# Reading a nanobody's interface with FliS

The starting design is a nanobody that rests its CDR2 and CDR3 loops against the helices of FliS, a flagellar secretion chaperone from Acidobacteriota. All structures and binding effects here are model predictions, and experiments might show something different.

FliS sequence: MHNKGAQAYLQTHVQSRTPVELVVMLYDGAIRFLGQARDAMASGDLVVKRHALSRGLAIVQELQHMLNMEAGGEVAQRLDGLYTYVLGRCYEANVQRDTKGLEEAIRLLTPLRDAWASVAATPTTPGA

Starting nanobody: EVQLVESGGGVVQPGGSLRLSCAASGFAISIHLLYWYRQAAGIERELIASITIGGRTYYVDSVKGRFTISRDNSENTMYLQMNSLRAEDTGLYYCAAENLFSDDDKPYWGQGTLVTVSS

Modelled complex:
């Protein structure tokens, strides 16, 4: 994802409906639950793995559904593709009982989380 | 202390409308999945509508197009607008809130508000 385009999309999203602080919380939650699912899968704790994976996937799906595809253009399309890829990697990891897909999902989400956190720390653009 | 309180129930004629409220105290609903459930006499409590923290909604087929769930995080309250009410909509209506970020699956529940649709 192009960093300059990502910043422009994030600022537009801040001006729309969803507070950027909530988006950062969603990312943090997804990363935390996917990490818990990874650890539980490795240790064979099926109860914890089921809960953590379910929560992590629900959060990524929420992020995907919150995308403004009409206003977000190519950046929104690229994020949509990323979230689809992440969901697929997590599903494969669960079916194959292999944590690599969960680890990759976390690595992909982390820099996006940092980008959103940067927007949350920046004064809002004057707008409507 | 965590509390959900439903209000707005009552007796209404078929085809009428009611607006239910679910006011939360002791926690902020902004990070919760929110639900409306309905329980008719002698039947299991059934999910009828839900709304995510980003505002995405779900409805069962029997209420779709007639009921609208919404949330107002600034008022710490969720709503259910019920239109075109039918006799089969009679029952106790419960709100529930589930912390999306919690490590357990235990939602908070209200005590319910009664809706009676009768001619």
């Amino acid at each position: 994802m192009h960093n300059k385009g990502a910043q422009a999309y994030l600022q537009t999203h801040v001006q729309s409906r969803t507070p950027v602080e909530l988006v950062v919380m969603l990312y943090d939650g997804a990363i935390r639950f996917l990490g818990q699912a990874r650890d539980a899968m490795a240790s064979g704790d099926l109860v914890v793995k089921r809960h953590a994976l379910s929560r992590g996937l629900a959060i990524v799906q929420e992020l995907q559904h919150m995308l403004n595809m009409e206003a977000g253009g190519e950046v929104a399309q690229r994020l949509d593709g990323l979230y689809t890829y992440v969901l697929g990697r997590c599903y494969e990891a669960n079916v194959q009982r292999d944590t690599k897909g969960l680890e990759e999902a976390i690595r992909l989400l982390t820099p996006l989380r940092d980008a959103w956190a940067s927007v949350a720390a920046t004064p809002t653009t004057p707008g409507a | 202390e965590v509390q959900l309180v439903e209000s707005g129930g009552g007796v209404v004629q078929p085809g009428g409308s009611l607006r239910l409220s679910c006011a939360a105290s002791g926690f902020a609903i902004s990070i919760h999945l929110l639900y409306w459930y309905r329980q008719a006499a002698g039947i299991e409590r059934e999910l009828i509508a839900s709304i995510t923290i980003g505002g995405r909604t779900y409805y069962v087929d029997s209420v779709k197009g007639r009921f609208t769930i919404s949330r107002d995080n600034s008022e710490n309250t969720m709503y259910l607008q019920m239109n075109s009410l039918r006799a089969e909509d009679t029952g106790l209506y419960y709100c529930a809130a589930e912390n999306l970020f919690s490590d357990d699956d235990k939602p908070y529940w209200g005590q319910g508000t009664l809706v009676t649709v009768s001619s």

Numbering runs sequentially along each chain, without an antibody scheme. Target residues are marked as FliS; all others belong to the nanobody.

In CDR3, Leu100 lies against FliS Ile59, while Phe101 covers FliS Met25, Leu26, Gly29 and Ile59 and makes a backbone hydrogen bond to FliS Arg32. Glu98 and Asp105 form salt bridges with FliS Arg55, as Asp103 does with FliS Arg32. In CDR2, Thr52, Ile53 and Gly54 gather around FliS Glu62, and Arg56 leans on FliS His65.

This design is the initial baseline. Each variant is built from the current baseline and replaces it only if predicted to bind better.

## CDR3 and its CDR2 neighbors

What happens when Glu98Gln swaps an acid in CDR3 for an amide?

Result: Predicted affinity is about unchanged, and Glu98 stays. The glutamate lies against FliS Arg55 in a salt bridge, whereas glutamine keeps no lasting contact. Elsewhere, Arg56 gains a salt bridge with FliS Glu62 and Ser102 a backbone hydrogen bond to FliS Arg55, which may offset the loss.

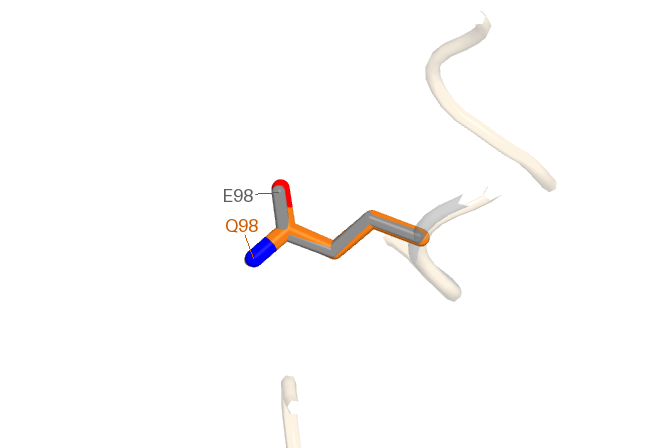
Glu98Gln is shown with the old binder laid onto the new pose, old side chain gray and new orange, and no FliS residue (blue in other close-ups) near enough to draw. The close-ups each come from a single predicted structure, whose polar contacts are dashed; the text counts only contacts that most of the models share.

How does the charge reversal Asp103Arg fare?

Result: Predicted affinity falls sharply. Asp103 forms a salt bridge with FliS Arg32 and a hydrogen bond to FliS Gln36, but the arginine design cannot be placed reliably on the target. A likely reason is that a longer, positive side chain now faces another positive charge, turning attraction into repulsion.

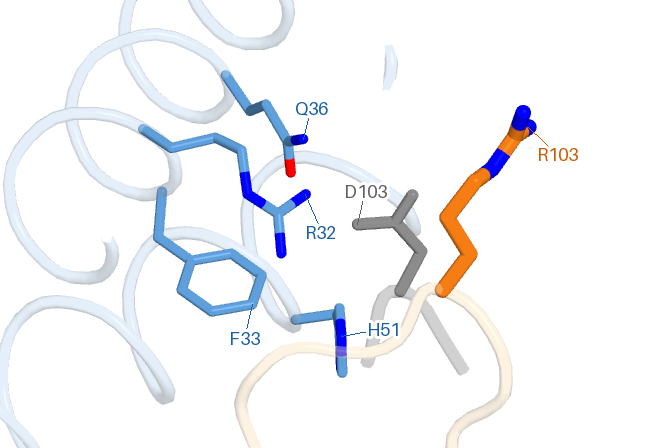
Asp103Arg is laid onto the baseline pose beside FliS Arg32, Phe33, Gln36 and His51.

What does an aromatic ring do in Leu100Tyr?

Result: The design is less likely to bind, by the model. Leucine makes a nonpolar contact with FliS Ile59, and with tyrosine the binding position becomes uncertain. The rigid ring and its hydroxyl may fit this spot poorly.

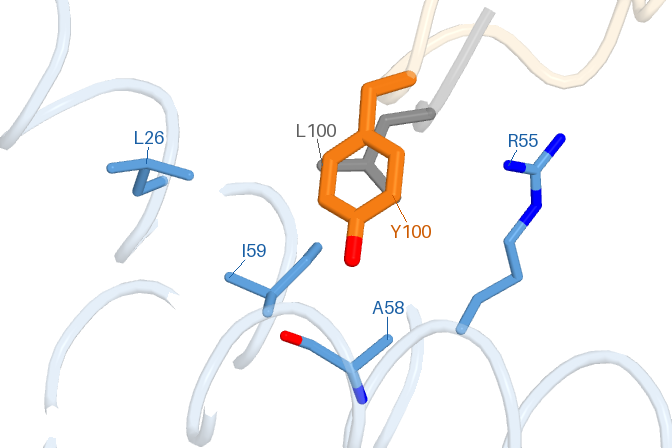
Leu100Tyr appears with FliS Leu26, Arg55, Ala58 and Ile59.

What follows from Arg56Lys/Ser102Gly, which alters CDR2 and CDR3 together?

Result: Predicted affinity falls. In the baseline, Arg56 rests on FliS His65, and Ser102 only grazes FliS Arg32, Phe33, His51 and Arg55. The variant yields no dependable complex. Lysine lacks arginine's flat guanidinium group and glycine may loosen CDR3, but their effects cannot be separated.

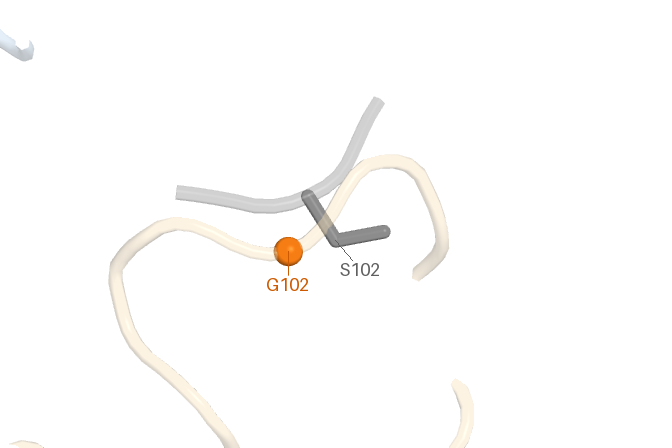
Ser102Gly is shown with no FliS residue close enough to draw.

How does Leu100Ile, an exchange of isomers, compare with the baseline?

Result: By the model, binding becomes less likely. Leucine meets FliS Ile59, while the isoleucine design has no clear docking arrangement. Isoleucine is equally large and similarly hydrophobic but branches nearer the backbone. Together with the tyrosine result, this suggests that shape matters at position 100.

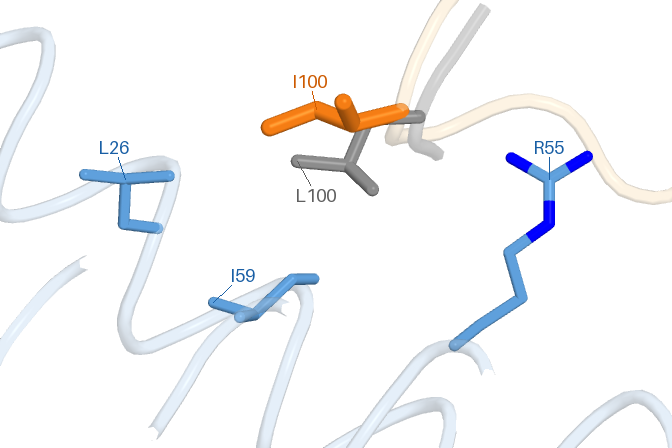
Leu100Ile appears beside FliS Leu26, Arg55 and Ile59.

What if Glu98Gly removes a side chain altogether?

Result: Predicted affinity falls steeply, so the starting design remains the baseline. Glycine cannot reproduce the salt bridge with FliS Arg55, and no trustworthy pose emerges. Yet glutamine also gives up that bridge, with little effect, so charge alone is an unlikely explanation. Glycine's flexibility or missing bulk may instead unsettle CDR3.

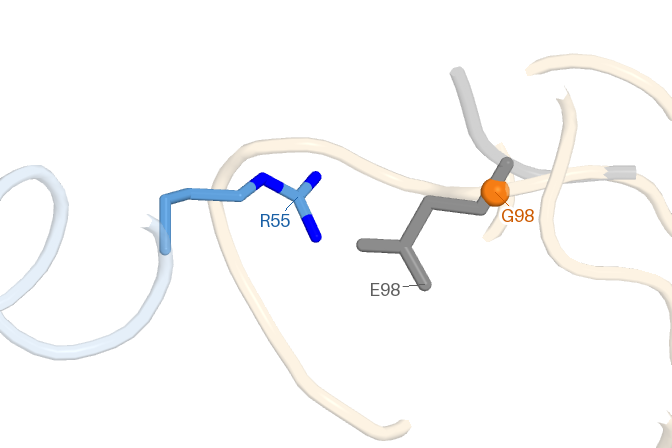
Glu98Gly is laid onto the baseline pose next to FliS Arg55.

What is the effect of shortening two side chains with Arg56Asn/Phe101Leu?

Result: Predicted affinity rises, and both mutations enter the baseline. Asn56 still rests against FliS His65. Leu101 gives up phenylalanine's contact with FliS Gly29 but keeps those with FliS Met25, Leu26 and Ile59, along with the backbone hydrogen bond to FliS Arg32. Ser102 gains a backbone hydrogen bond to FliS Arg55, while Glu98 loses its close packing there.

Leucine may settle more easily into this nonpolar patch, or asparagine may better suit FliS His65. Neither mutation is tested alone, so the gain belongs to the pair.

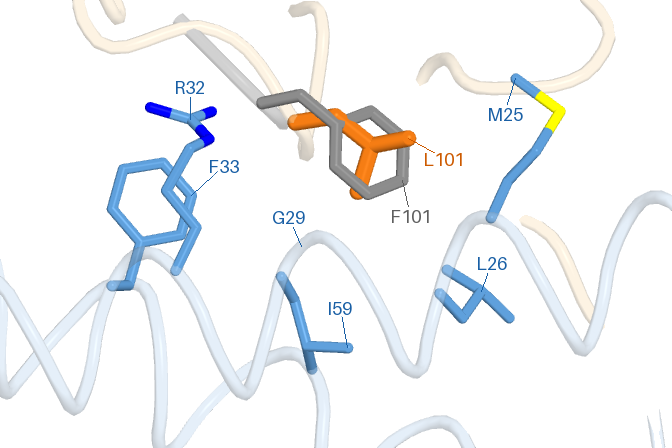
Phe101Leu appears among FliS Met25, Leu26, Gly29, Arg32, Phe33 and Ile59.

## CDR1 and the interface rim

How does a negative charge in CDR1, from Ser30Asp, affect the design?

Result: The design is more likely to bind, by the model, and becomes the baseline. Ser30 only brushes FliS Leu22. Asp30 nestles against FliS Ser16, Arg17 and Leu22, forming a salt bridge with FliS Arg17 and a hydrogen bond to its backbone. A carboxylate can both pair with a positive charge and accept a bond from a backbone amide, which plausibly explains its fit to this target loop.

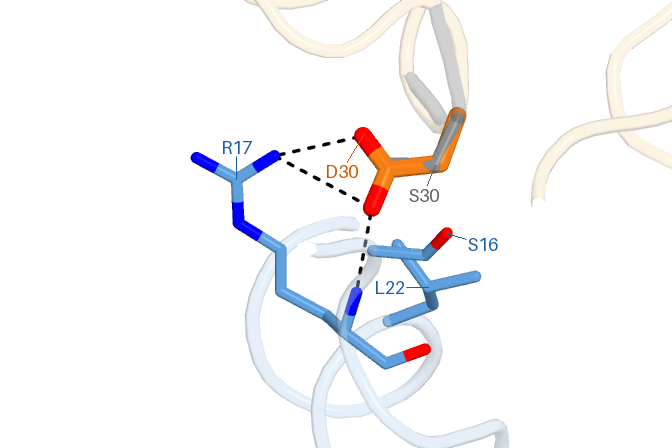
Ser30Asp is shown with FliS Ser16, Arg17 and Leu22, the old binder laid onto the new pose.

What comes of adding a hydroxyl through Phe27Tyr?

Result: Predicted affinity holds roughly steady, and Phe27 is retained. Phenylalanine has only a glancing contact with FliS Val14, and tyrosine makes no persistent one. The hydroxyl apparently finds no useful partner on the target.

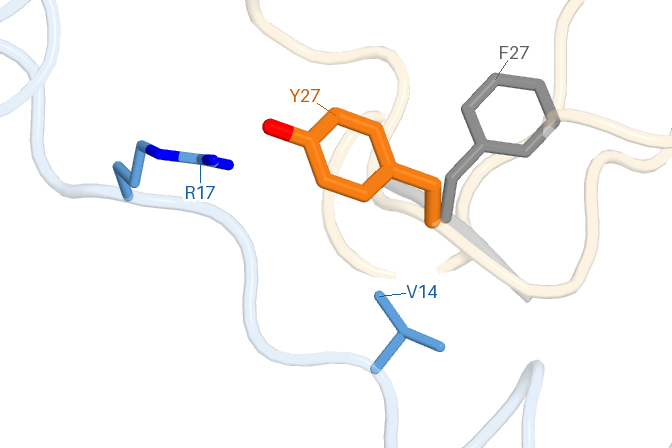
Phe27Tyr appears near FliS Val14 and Arg17.

What happens when Asp105Tyr trades a CDR3 acid for a ring?

Result: The design is about as likely to bind, by the model, so Asp105 stays. Although it bonds with FliS His51 and Arg55 in the starting design, the aspartate only skims them in this baseline. Tyrosine lies against both, but Asn99 and Ser102 lose their backbone hydrogen bonds to FliS Arg55. The gains and losses may cancel.

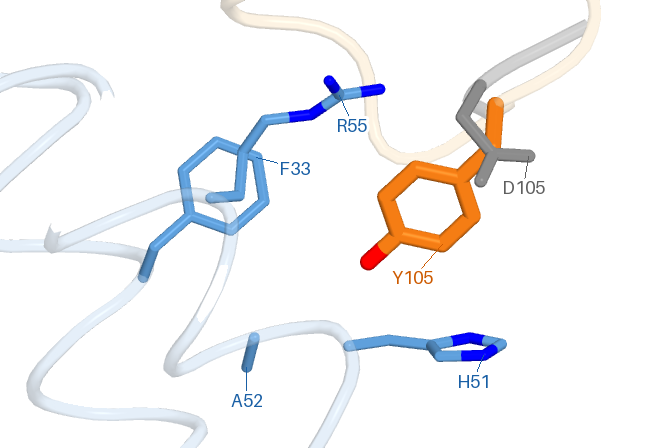
Asp105Tyr appears with FliS Phe33, His51, Ala52 and Arg55.

How does Gly26Lys/Phe27Arg, which adds positive charge to CDR1, fare?

Result: Predicted affinity falls a long way. Gly26 and Phe27 hardly reach FliS Val14, yet the variant has no convincing placement, so lost contacts explain little. The new charges may repel nearby FliS Arg17 or distort CDR1, and either mutation could be responsible.

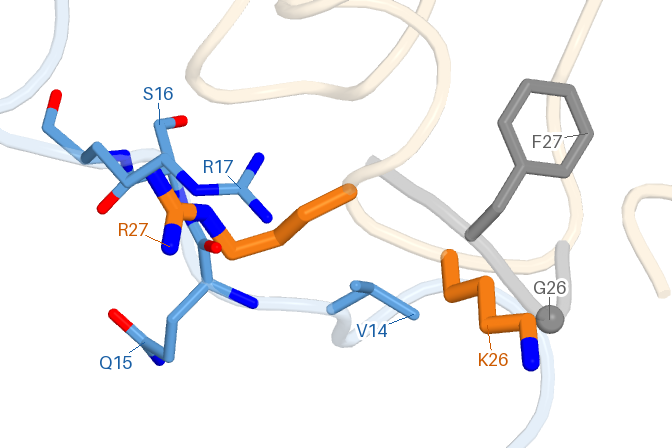
Gly26Lys/Phe27Arg is laid onto the baseline pose beside FliS Val14, Gln15, Ser16 and Arg17.

## Against the FliS helices

What does Leu101Tyr do at the nonpolar patch?

Result: The design is far less likely to bind, by the model, and Leu101 stays. Leucine contacts FliS Met25, Leu26 and Ile59, with a backbone hydrogen bond to FliS Arg32; the tyrosine design cannot be positioned with confidence. Phenylalanine occupies this site in the starting design, so a ring alone is probably not the obstacle. The added hydroxyl may lack room or a polar partner.

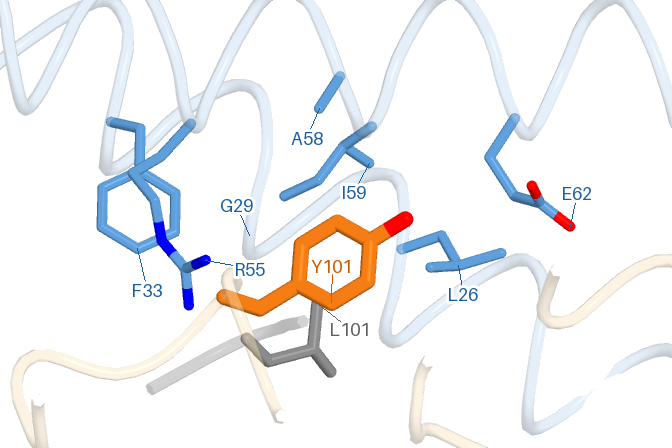
Leu101Tyr is laid onto the baseline pose among FliS Leu26, Gly29, Phe33, Arg55, Ala58, Ile59 and Glu62.

What changes when Gly54Ser adds a small polar side chain to CDR2?

Result: Predicted affinity rises, and Ser54 joins the baseline. Glycine offers only a backbone hydrogen bond to FliS Glu62. Serine keeps it, adds a side-chain hydrogen bond to the same residue and touches FliS His65. A hydroxyl is a good donor for a carboxylate, and this seems to outweigh losses elsewhere: Asn99 and Leu100 give up backbone hydrogen bonds to FliS Arg55, and Leu100 no longer lies against FliS Glu62.

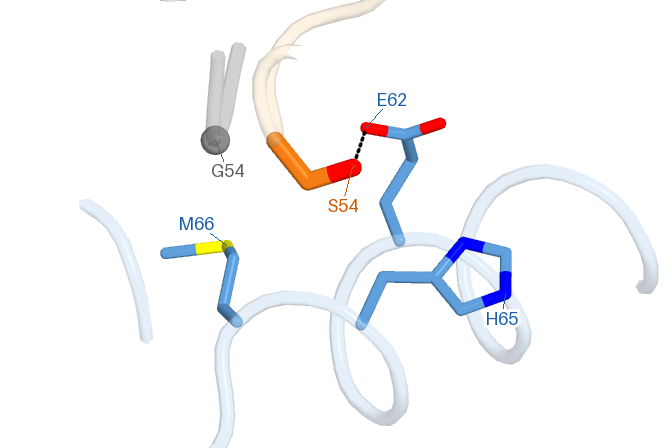
Gly54Ser appears with FliS Glu62, His65 and Met66.

How does a larger, nonpolar side chain compare in Ser54Leu?

Result: Predicted affinity falls, so serine is kept. Leucine retains the backbone bond and spreads across FliS Val23, Leu26, Glu62 and Met66, while Asp30, Ile53 and Asn99 also gain contacts. However, serine's side-chain bond to FliS Glu62 and its contact with FliS His65 disappear. Broader packing apparently does not repay covering a charged group while removing its hydrogen-bond partner.

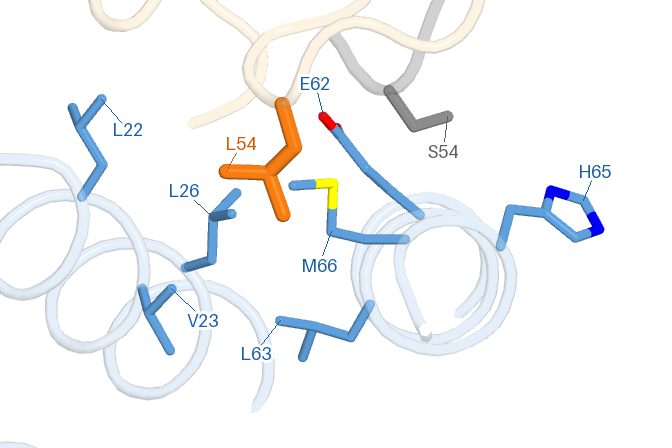
Ser54Leu appears among FliS Leu22, Val23, Leu26, Glu62, Leu63, His65 and Met66.

What is the combined effect of Ser54His/Asp103Ala?

Result: By the model, binding is much less likely, and neither mutation is kept. His54 preserves serine's hydrogen bonding to FliS Glu62 and lies against FliS Glu62, His65 and Met66. Ala103 loses the salt bridge with FliS Arg32 and the hydrogen bond to FliS Gln36, making a backbone bond to FliS His51 instead. Ile31 also loses contact with FliS Met25, though Asn99 and Ser102 gain backbone bonds to FliS Arg55.

Losing the acid is a plausible cause, consistent with Asp103Arg, but histidine's bulk may contribute too.

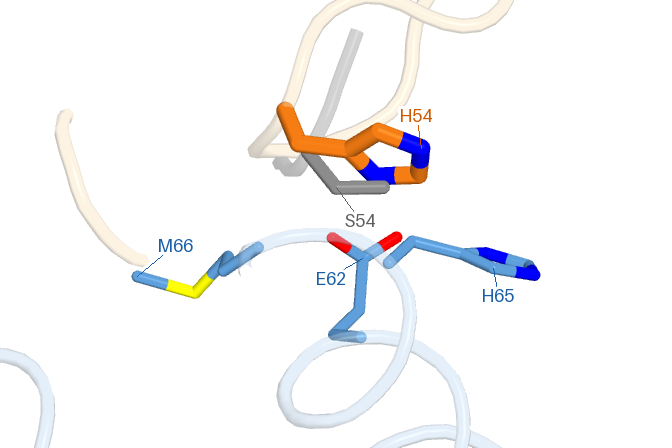
Ser54His appears beside FliS Glu62, His65 and Met66.

## The CDR1 edge and the CDR3 center

How does the uncharged pair Gly26Gln/Phe27Val fare?

Result: Predicted affinity stays about level, and the baseline stands. Both positions remain in faint contact with FliS Val14, and Gln26 also brushes FliS Gln11. Asp30 gains contact with FliS Ser16 as framework Asn73 loses its backbone bond there, and Asn99 gains one to FliS Arg55. Neither the glycine nor the ring seems essential, which points to charge or side-chain length as the difficulty in Gly26Lys/Phe27Arg.

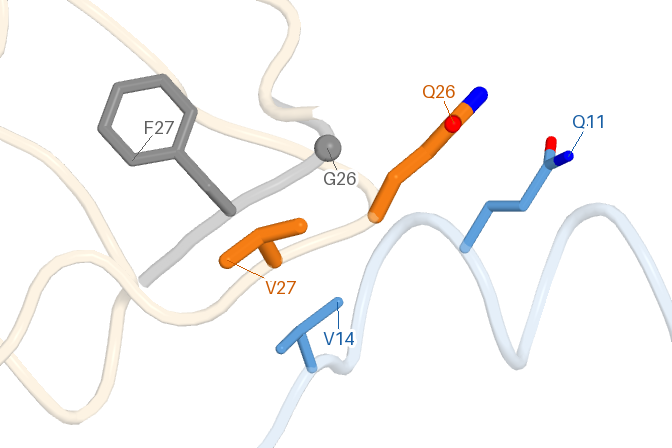
Gly26Gln/Phe27Val appears near FliS Gln11 and Val14.

What does Leu101Tyr do now that the baseline carries Ser54?

Result: Predicted affinity again falls sharply, and leucine stays. Leu101 contacts FliS Met25 and Ile59 in this baseline. Tyrosine keeps the backbone bond to FliS Arg32 and touches FliS Met25 and Gly29, but it loses FliS Ile59 and the nanobody shifts on the target. This suggests that the patch cannot accommodate tyrosine in the baseline arrangement.

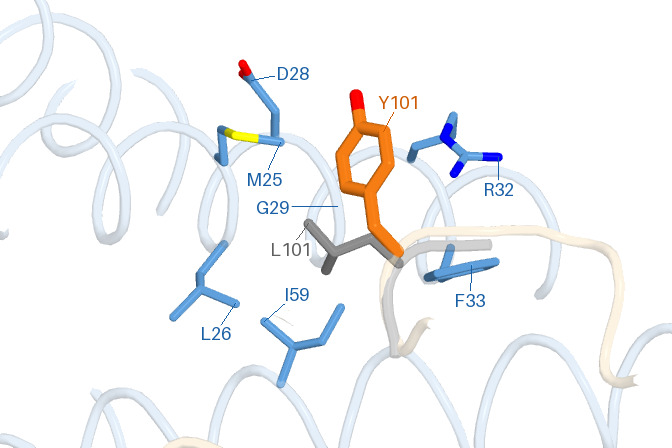
Leu101Tyr appears among FliS Met25, Leu26, Asp28, Gly29, Arg32, Phe33 and Ile59.

## The whole interface

The best design in the series is Ser30Asp/Gly54Ser/Arg56Asn/Phe101Leu. Its predicted affinity is far above that of the starting design, and its interface is modelled with confidence.

Final nanobody: EVQLVESGGGVVQPGGSLRLSCAASGFAIDIHLLYWYRQAAGIERELIASITISGNTYYVDSVKGRFTISRDNSENTMYLQMNSLRAEDTGLYYCAAENLLSDDDKPYWGQGTLVTVSS

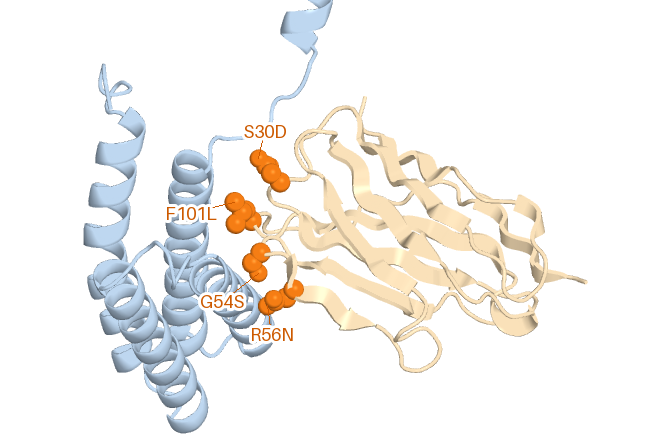
The final complex shows FliS in pale blue and the nanobody in pale orange, with the Ser30Asp/Gly54Ser/Arg56Asn/Phe101Leu side chains as orange spheres.

The predictions favor a nonpolar center, with Leu100 and Leu101 against FliS Ile59, and Leu101 and Ile31 against FliS Met25. Around it they favor acids facing arginines: Asp30 with FliS Arg17, and Asp103 with FliS Arg32. Glu98 pairs with FliS Arg55, although glutamine serves about as well. In CDR2, the small hydroxyl side chains of Thr52 and Ser54 bond to FliS Glu62, supported by Ile53. Asn56 hydrogen-bonds to FliS His65, though its predicted benefit is seen only together with Leu101.

The model tolerates the uncharged replacements tried at positions 26, 27 and 105 without rewarding them. It disfavors glycine at 98, isoleucine or tyrosine at 100, tyrosine at 101, arginine at 103 and leucine in place of Ser54, as well as the pairs Gly26Lys/Phe27Arg, Arg56Lys/Ser102Gly and Ser54His/Asp103Ala. On this face of FliS, the predictions favor matching shape, charge and hydrogen bonding over simply touching more of the target.